The target is an SCP2 sterol-binding domain-containing protein from Bacillaceae, and the sequence used here may be just one domain of it. The binding site is a patch of strands and neighbouring loops, with a helix at its edge.

Target sequence: MFIVTECMELSLFLNEFNNRFVQNSHLNLLLPNQAIIVNFESNKEKVQVVLTARGLELSNRQQSPADISLGAEPQQFYELLSGKEKLQKLISRQSIICQGKFRYILLLESLFALNIKGEGEEKNA

The binder is a nanobody of 115 residues, numbered sequentially along its chain rather than by an antibody scheme.

Starting sequence: EVQLVESGGGLVQAGESLRLSCAASGSTSNLRNPGWYRQPPGKQREGVAAIISPGNNDYAESVKGRFAISKANAKNTVYLQMNSLRPEDTAVYYCKVSQGMRFYWGQGTQVTVSS

Predicted complex (target, then binder):
């Protein structure tokens, strides 16, 4: 069974994002020295991500206060994490709820925009 | 959970007016950013009007000056006044709110504008 873009599990989108991030280690230059804690929430899942220069660590347990929290339906998270749509555009359309300090919002937007899914990688094999 | 129910749709002639209502029930504390969206036949759902903050409403260019969004906090109800309706306004109209980190949608009400 092939995984297609309509699989709406947030953890799958985050794992794919992490795989690209690890392969593109130059992106860690966007990150400060300390970890950034990001909450992602949909109606189906809550995932806390600890973002470091070494990658994303995903947890279903909310163990630490988040630096920034994002809320959206799974389709919008797919668009964001694959790079099909920009964070600021999703915020302006009220398609994503974003809470946190502005500097973290700008940092995440840069990361999401640079860690995009390649056009050939989205084709159903 | 929050439940939204739209009402006030129907069949009207071009130039007429309709007022849509969206009643919220269930766990209705701290509802934010109420808005109206529509899906024309064969098209993607698009934004129509939203309350961004108190006294700050946003509208699609195609409806500015004709549509007005408002809310009655005591009734947990959001309204869309639609004046000077055109056939292009034909769509299923949905309301949306946010609460916490989640969005909630109504099931929609049909508006049909004949020429």
């Amino acid at each position: 069974m092939f995984i297609v873009t309509e699989c709406m599990e947030l953890s799958l989108f985050l794992n794919e994002f992490n795989n690209r991030f690890v392969q593109n280690s130059h992106l860690n230059l966007l990150l400060p020295n300390q970890a950034i804690i990001v909450n992602f929430e949909s109606n189906k899942e809550k995932v806390q991500v600890v973002l470091t220069a070494r990658g994303l660590e995903l947890s279903n347990r909310q163990q630490s206060p988040a630096d920034i929290s994002l809320g959206a339906e799974p389709q919008q998270f797919y668009e964001l994490l694959s790079g099909k749509e920009k964070l600021q555009k999703l915020i302006s359309r009220q398609s994503i709820i974003c809470q946190g300090k502005f500097r973290y919002i700008l940092l995440l937007e840069s990361l999401f925009a640079l860690n995009i899914k390649g056009e050939g990688e989205e084709k159903n094999a | 959970e929050v439940q939204l129910v739209e009402s006030g749709g129907g069949l009207v002639q071009a130039g007429e007016s309709l007022r849509l209502s969206c009643a919220a029930s269930g766990s209705t504390s701290n509802l934010r950013n109420p808005g109206w969206y529509r899906q024309p036949p064969g098209k993607q759902r698009e934004g129509v009007a939203a309350i961004i903050s108190p006294g700050n409403n946003d509208y699609a260019e195609s409806v500015k000056g004709r549509f007005a969004i408002s809310k009655a906090n005591a009734k947990n109800t959001v309204y869309l006044q639609m004046n000077s309706l055109r056939p292009e306004d034909t769509a299923v109209y949905y309301c949306k709110v946010s609460q916490g980190m989640r969005f909630y949608w109504g099931q929609g009400t049909q508006v049909t504008v004949s020429s």

All structures and verdicts on binding here come from computation, not measurement.

At the start, the binder's CDR3 loop makes most of the contacts, lying across target strand residues E41, S69 to G71, I97 and Q99, and reaching the loops at N43 and Q94 to I96. CDR1 also touches target Q94. In each round, a script edits the running best, and the variant is compared with it. Edits always name binder residues.

Round 1. What does F103V do? This CDR3 phenylalanine rests against target Q94, S95, I96 and I97.

Result: Predicted affinity is far lower, and the edit is dropped. The variant has no reliable pose, so its contacts cannot be read. Valine is also hydrophobic, but is probably too short to cover the same surface.

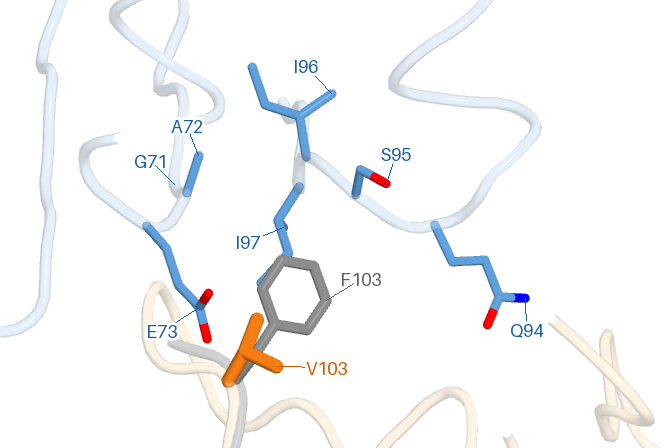
F103V overlaid on the earlier pose near target Q94 to I97, with the old side chain gray, the new one orange and target residues blue. Each close-up shows one of several predicted models, with close polar atoms joined by dashes; the text follows the consensus of the predictions, so the two can differ.

Round 2. How does M101G fare? The CDR3 methionine stretches across target E41, S69, L70, G71, I97 and Q99.

Result: The variant ranks far lower and cannot be placed with confidence, so methionine stays. Glycine removes the whole side chain, which likely empties a broad contact and loosens the loop.

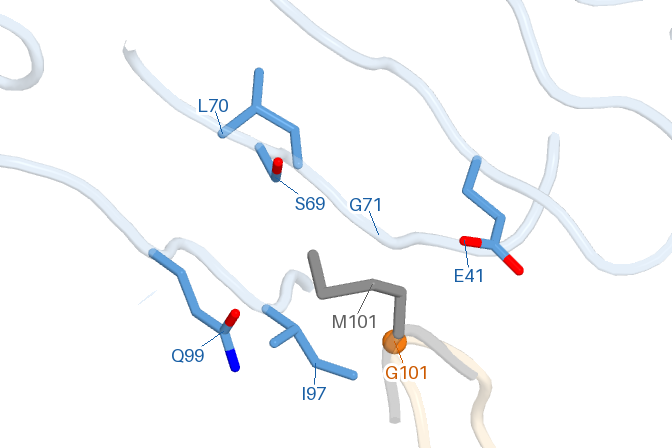
M101G overlaid on the earlier pose, with target E41, S69 to G71, I97 and Q99.

Round 3. What follows from R32K? The arginine, in CDR1, only grazes target I97 and Q99.

Result: The ranking is essentially unchanged, and the edit is not kept. Lysine makes no consistent contact with the target, suggesting that the arginine's light touch adds little.

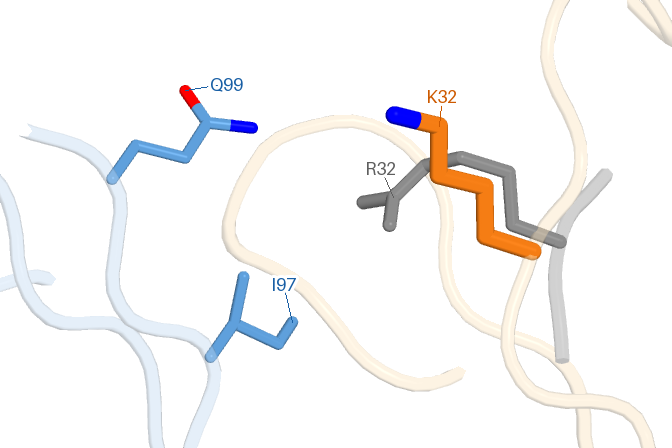
R32K beside target I97 and Q99.

Round 4. What happens with G100D? This CDR3 glycine just brushes target I97.

Result: Predicted affinity is lower, so glycine remains. The aspartate lightly touches target E41, while binder I51 gains a backbone hydrogen bond to target Q94 and binder I52 settles against that same residue. Those gains do not explain a decline. Repulsion between the two acids, or the loss of glycine's backbone freedom, might.

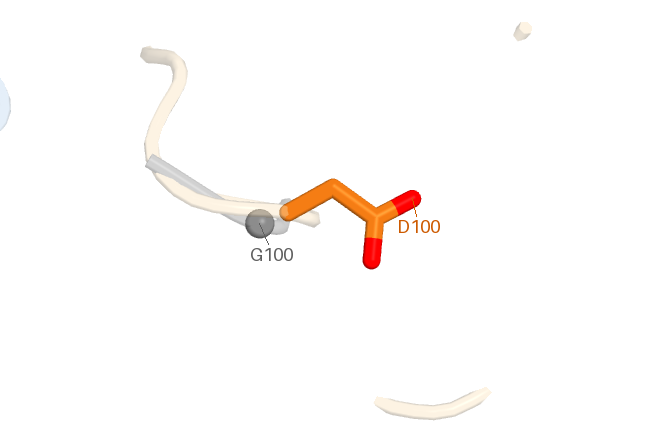
G100D, with no target residue near enough to be drawn.

Round 5. How does I52K compare? The isoleucine, in CDR2, makes only glancing contact with target Q94.

Result: It ranks higher, and I52K enters the running best. Lysine hydrogen-bonds to the backbone of target S92, in the helix. Its long chain and terminal amine probably reach a polar partner that isoleucine's side chain cannot use.

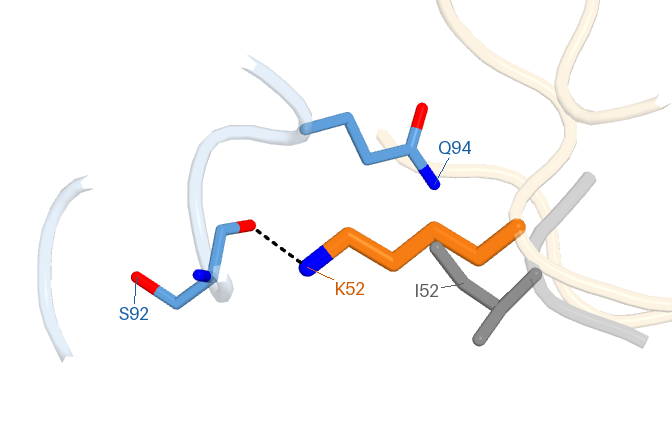
I52K with target S92 and Q94.

Round 6. What is the effect of F103N? In the running best, the phenylalanine contacts target A72 as well as Q94 to I97.

Result: Predicted affinity is much lower, and the edit is discarded. No dependable pose emerges. A small polar amide is likely a poor substitute for a ring lying against alanine and isoleucines.

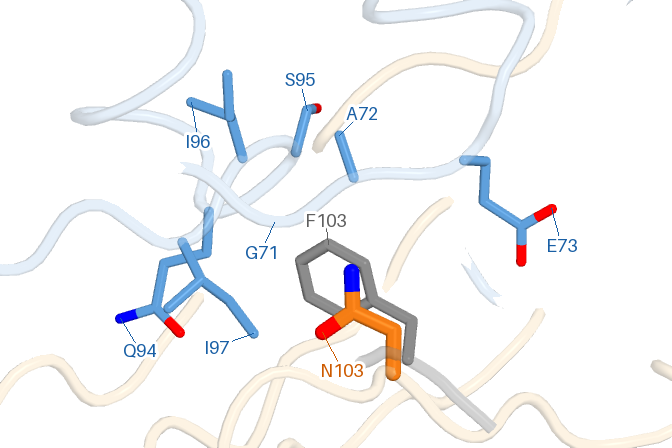
F103N near target G71 to E73 and Q94 to I97.

Round 7. What does F103V do now that the binder carries K52? The ring being replaced sits against target A72 and Q94 to I97.

Result: Once again the variant ranks far lower, has no trustworthy pose and is dropped. The added hydrogen bond from CDR2 apparently cannot make up for the missing ring.

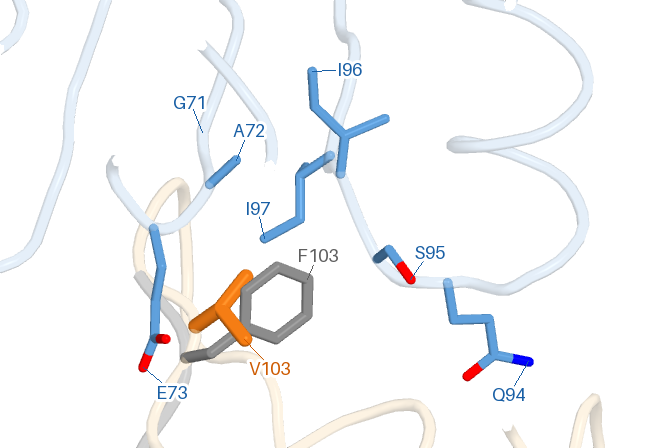
F103V near target G71 to E73 and Q94 to I97.

Round 8. And F103Y? This adds a hydroxyl to the ring that contacts target A72 and Q94 to I97.

Result: Predicted affinity is lower, though the fall is smaller than with valine or asparagine. Phenylalanine stays. Tyrosine keeps the packing on Q94 to I97 and hydrogen-bonds to the Q94 backbone, but loses A72. The site seems to favor an aromatic ring, with the hydroxyl perhaps shifting its fit or being costly to bury.

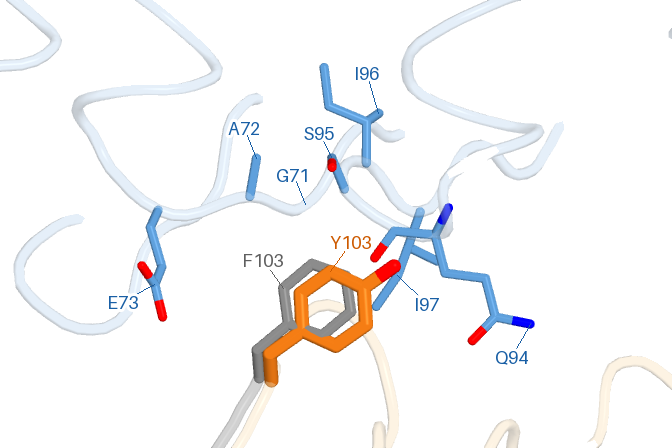
F103Y with target A72 and Q94 to I97.

Round 9. What do N33G and S98F do together? The CDR1 asparagine lies against target Q94, and the CDR3 serine against target I97.

Result: The pair ranks lower, and neither edit is kept. G33 scarcely reaches Q94, while F98 still contacts I97. Binder K96 loses its hydrogen bond to the Q94 backbone, and binder F103 also loses touch with Q94. A loosened hold on this target loop may be the cause, but the two edits cannot be judged separately.

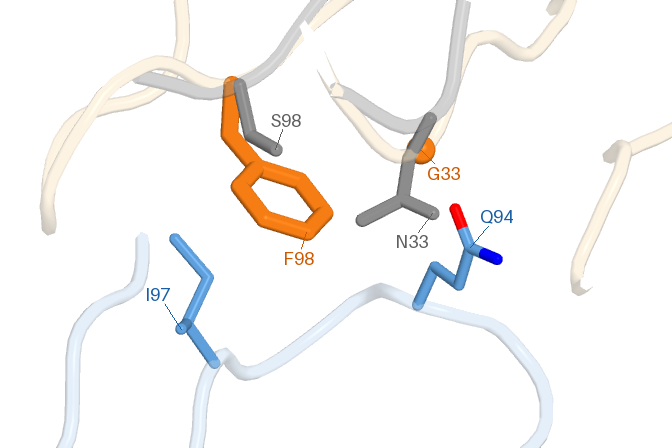
N33G and S98F with target Q94 and I97.

Round 10. What comes of R102Y? This CDR3 arginine forms a salt bridge with target E41 and packs against both E41 and N43.

Result: Predicted affinity is lower, so arginine stays. Tyrosine lies against target S42 and N43 and leaves E41 altogether. Its rigid ring may be unable to follow the surface as arginine does.

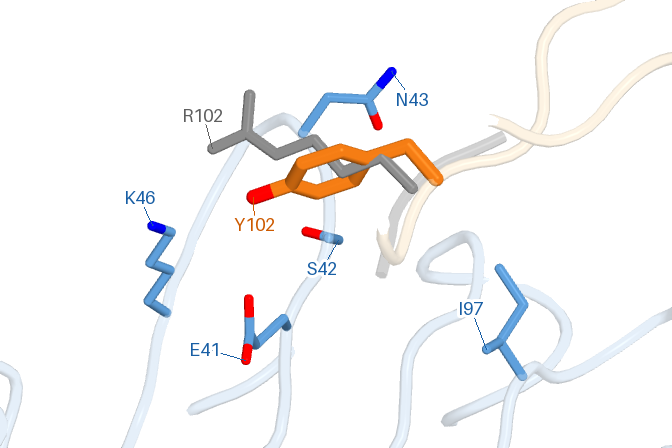
R102Y near target E41, S42 and N43.

Round 11. How does M101F fare? The methionine spans target E41, S69 to G71, I97 and Q99.

Result: It ranks about level with the running best, which keeps methionine. Phenylalanine retains all of these neighbours except L70. A large hydrophobic ring can apparently cover this stretch of strands about as well.

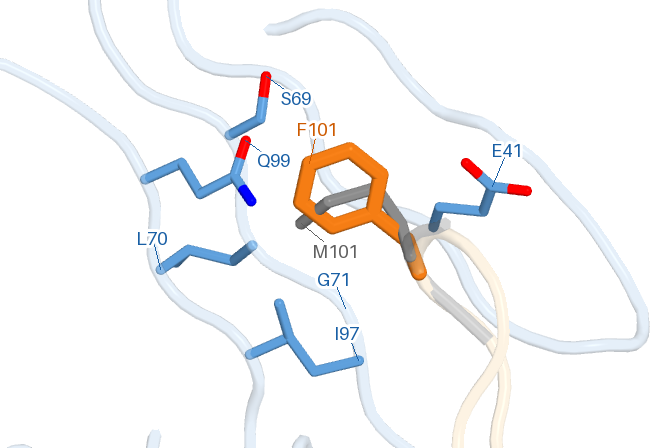
M101F with target E41, S69 to G71, I97 and Q99.

Round 12. What about R102Q? The arginine packs on target E41 and N43 and pairs its charge with E41.

Result: The variant ranks lower and is set aside. Glutamine only skims target E41, S42, N43 and I97. It gives up both the salt bridge and the close packing, and either loss could matter.

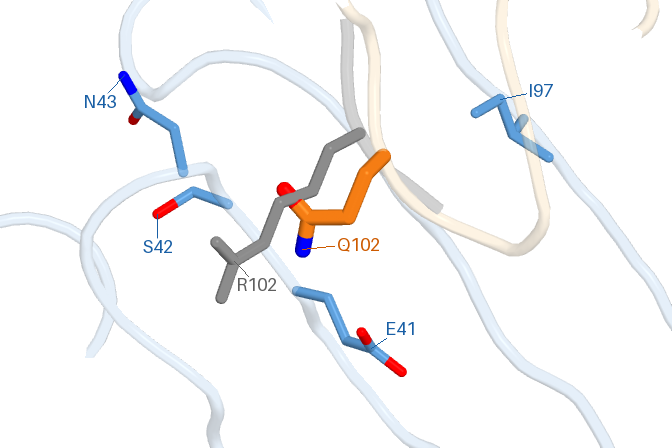
R102Q with target E41, S42, N43 and I97.

Round 13. What does M101I change? Again the methionine covers target E41, S69 to G71, I97 and Q99.

Result: Predicted affinity is lower, and methionine is retained. Isoleucine touches the same residues as phenylalanine did, so the loss of L70 alone does not explain the drop. Binder R102 also stops packing against target N43. Isoleucine's branching close to the backbone may shorten its reach and disturb its neighbour.

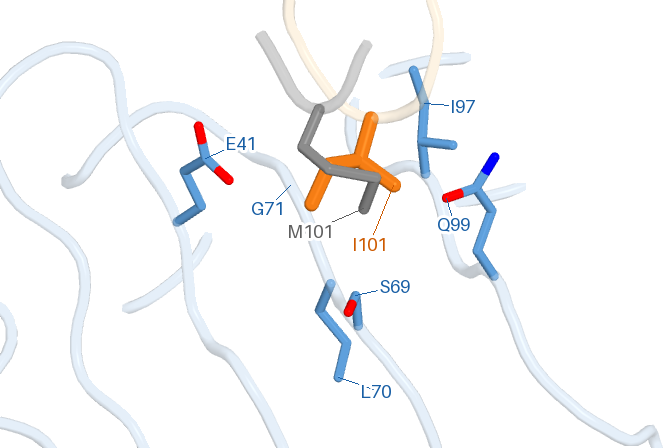
M101I with target E41, S69 to G71, I97 and Q99.

Round 14. What happens with K96R? This CDR3 lysine hydrogen-bonds to the backbone of target Q94.

Result: Predicted affinity is higher, and K96R joins I52K in the running best. Arginine makes the same hydrogen bond, while binder F103 loses its contact with Q94. The contacts do not account for the gain, though arginine's broader charged group may hold the bond in a better geometry.

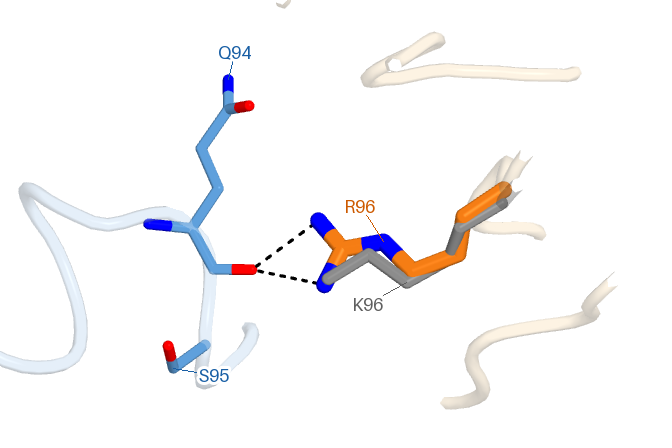
K96R beside target Q94 and S95.

Round 15. How does R102L compare? The arginine now hydrogen-bonds to the backbone of target N43, alongside its packing on E41 and N43 and its salt bridge with E41.

Result: There is little change in rank, and arginine stays. Leucine packs against target E41, S42 and N43 with no charge at all, so the salt bridge appears replaceable, at least alongside R96. Close packing on E41, shared by arginine and leucine but not by tyrosine or glutamine, may be what counts.

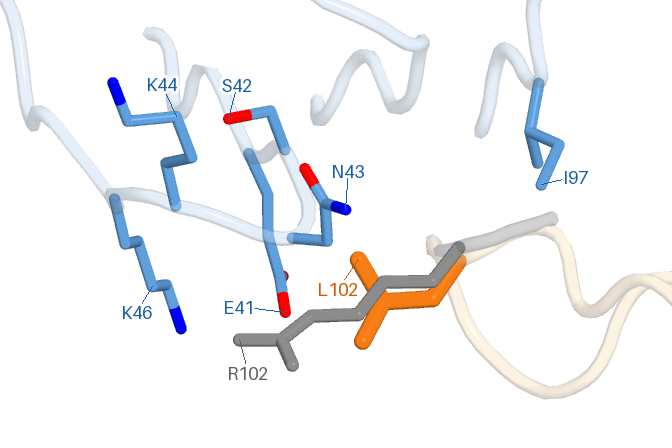
R102L with target E41, S42 and N43.

Round 16. What do N33Y and S98A do together? The asparagine contacts target Q94, and the serine contacts target I97.

Result: The pair ranks higher, and both edits are carried forward. Y33 bridges target Q94 and I97, while A98 stays against I97. Compared with round 9, the large and small side chains have swapped places. A ring at 33 beside a small nonpolar residue at 98 plausibly covers I97 better, but neither edit can take the credit alone.

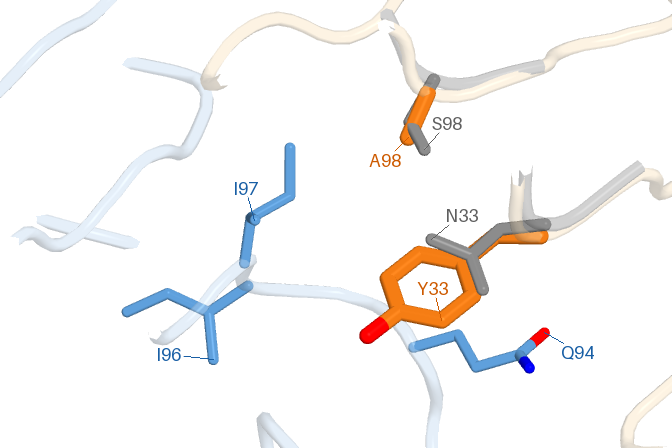
N33Y and S98A with target Q94, I96 and I97.

The overall best design carries N33Y, I52K, K96R and S98A. It ranks far higher than the start, and its interface is predicted with confidence. In that model, binder I51 also makes a backbone hydrogen bond to target Q94, and framework residue W105 packs against and hydrogen-bonds to target E73.

Final sequence: EVQLVESGGGLVQAGESLRLSCAASGSTSNLRYPGWYRQPPGKQREGVAAIKSPGNNDYAESVKGRFAISKANAKNTVYLQMNSLRPEDTAVYYCRVAQGMRFYWGQGTQVTVSS

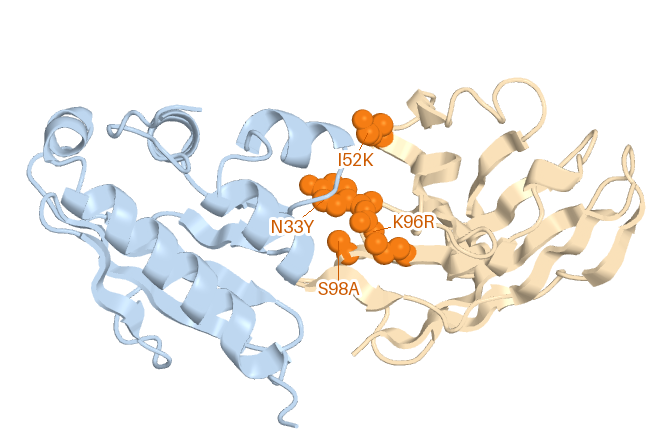
The whole final complex, with the target pale blue, the binder pale orange and the side chains that differ from the start shown as orange spheres.

The predictions favor a binder that lays large hydrophobic side chains on either side of target I97. Binder position 103 does best with phenylalanine against target A72 and S95 to I97, while 101 needs methionine or phenylalanine across the strands. Position 102 suits a side chain that packs on target E41 and N43, either arginine or leucine. At the edge of the site, the models favor long basic residues that hydrogen-bond to the target's backbone: lysine at 52 for S92, and arginine at 96 for Q94. Tyrosine at 33 and alanine at 98 are favored as a pair.

The predictions argue most strongly against shrinking 101 to glycine or 103 to valine or asparagine. They also disfavor aspartate at 100, isoleucine at 101, tyrosine or glutamine at 102, tyrosine at 103, and glycine at 33 combined with phenylalanine at 98.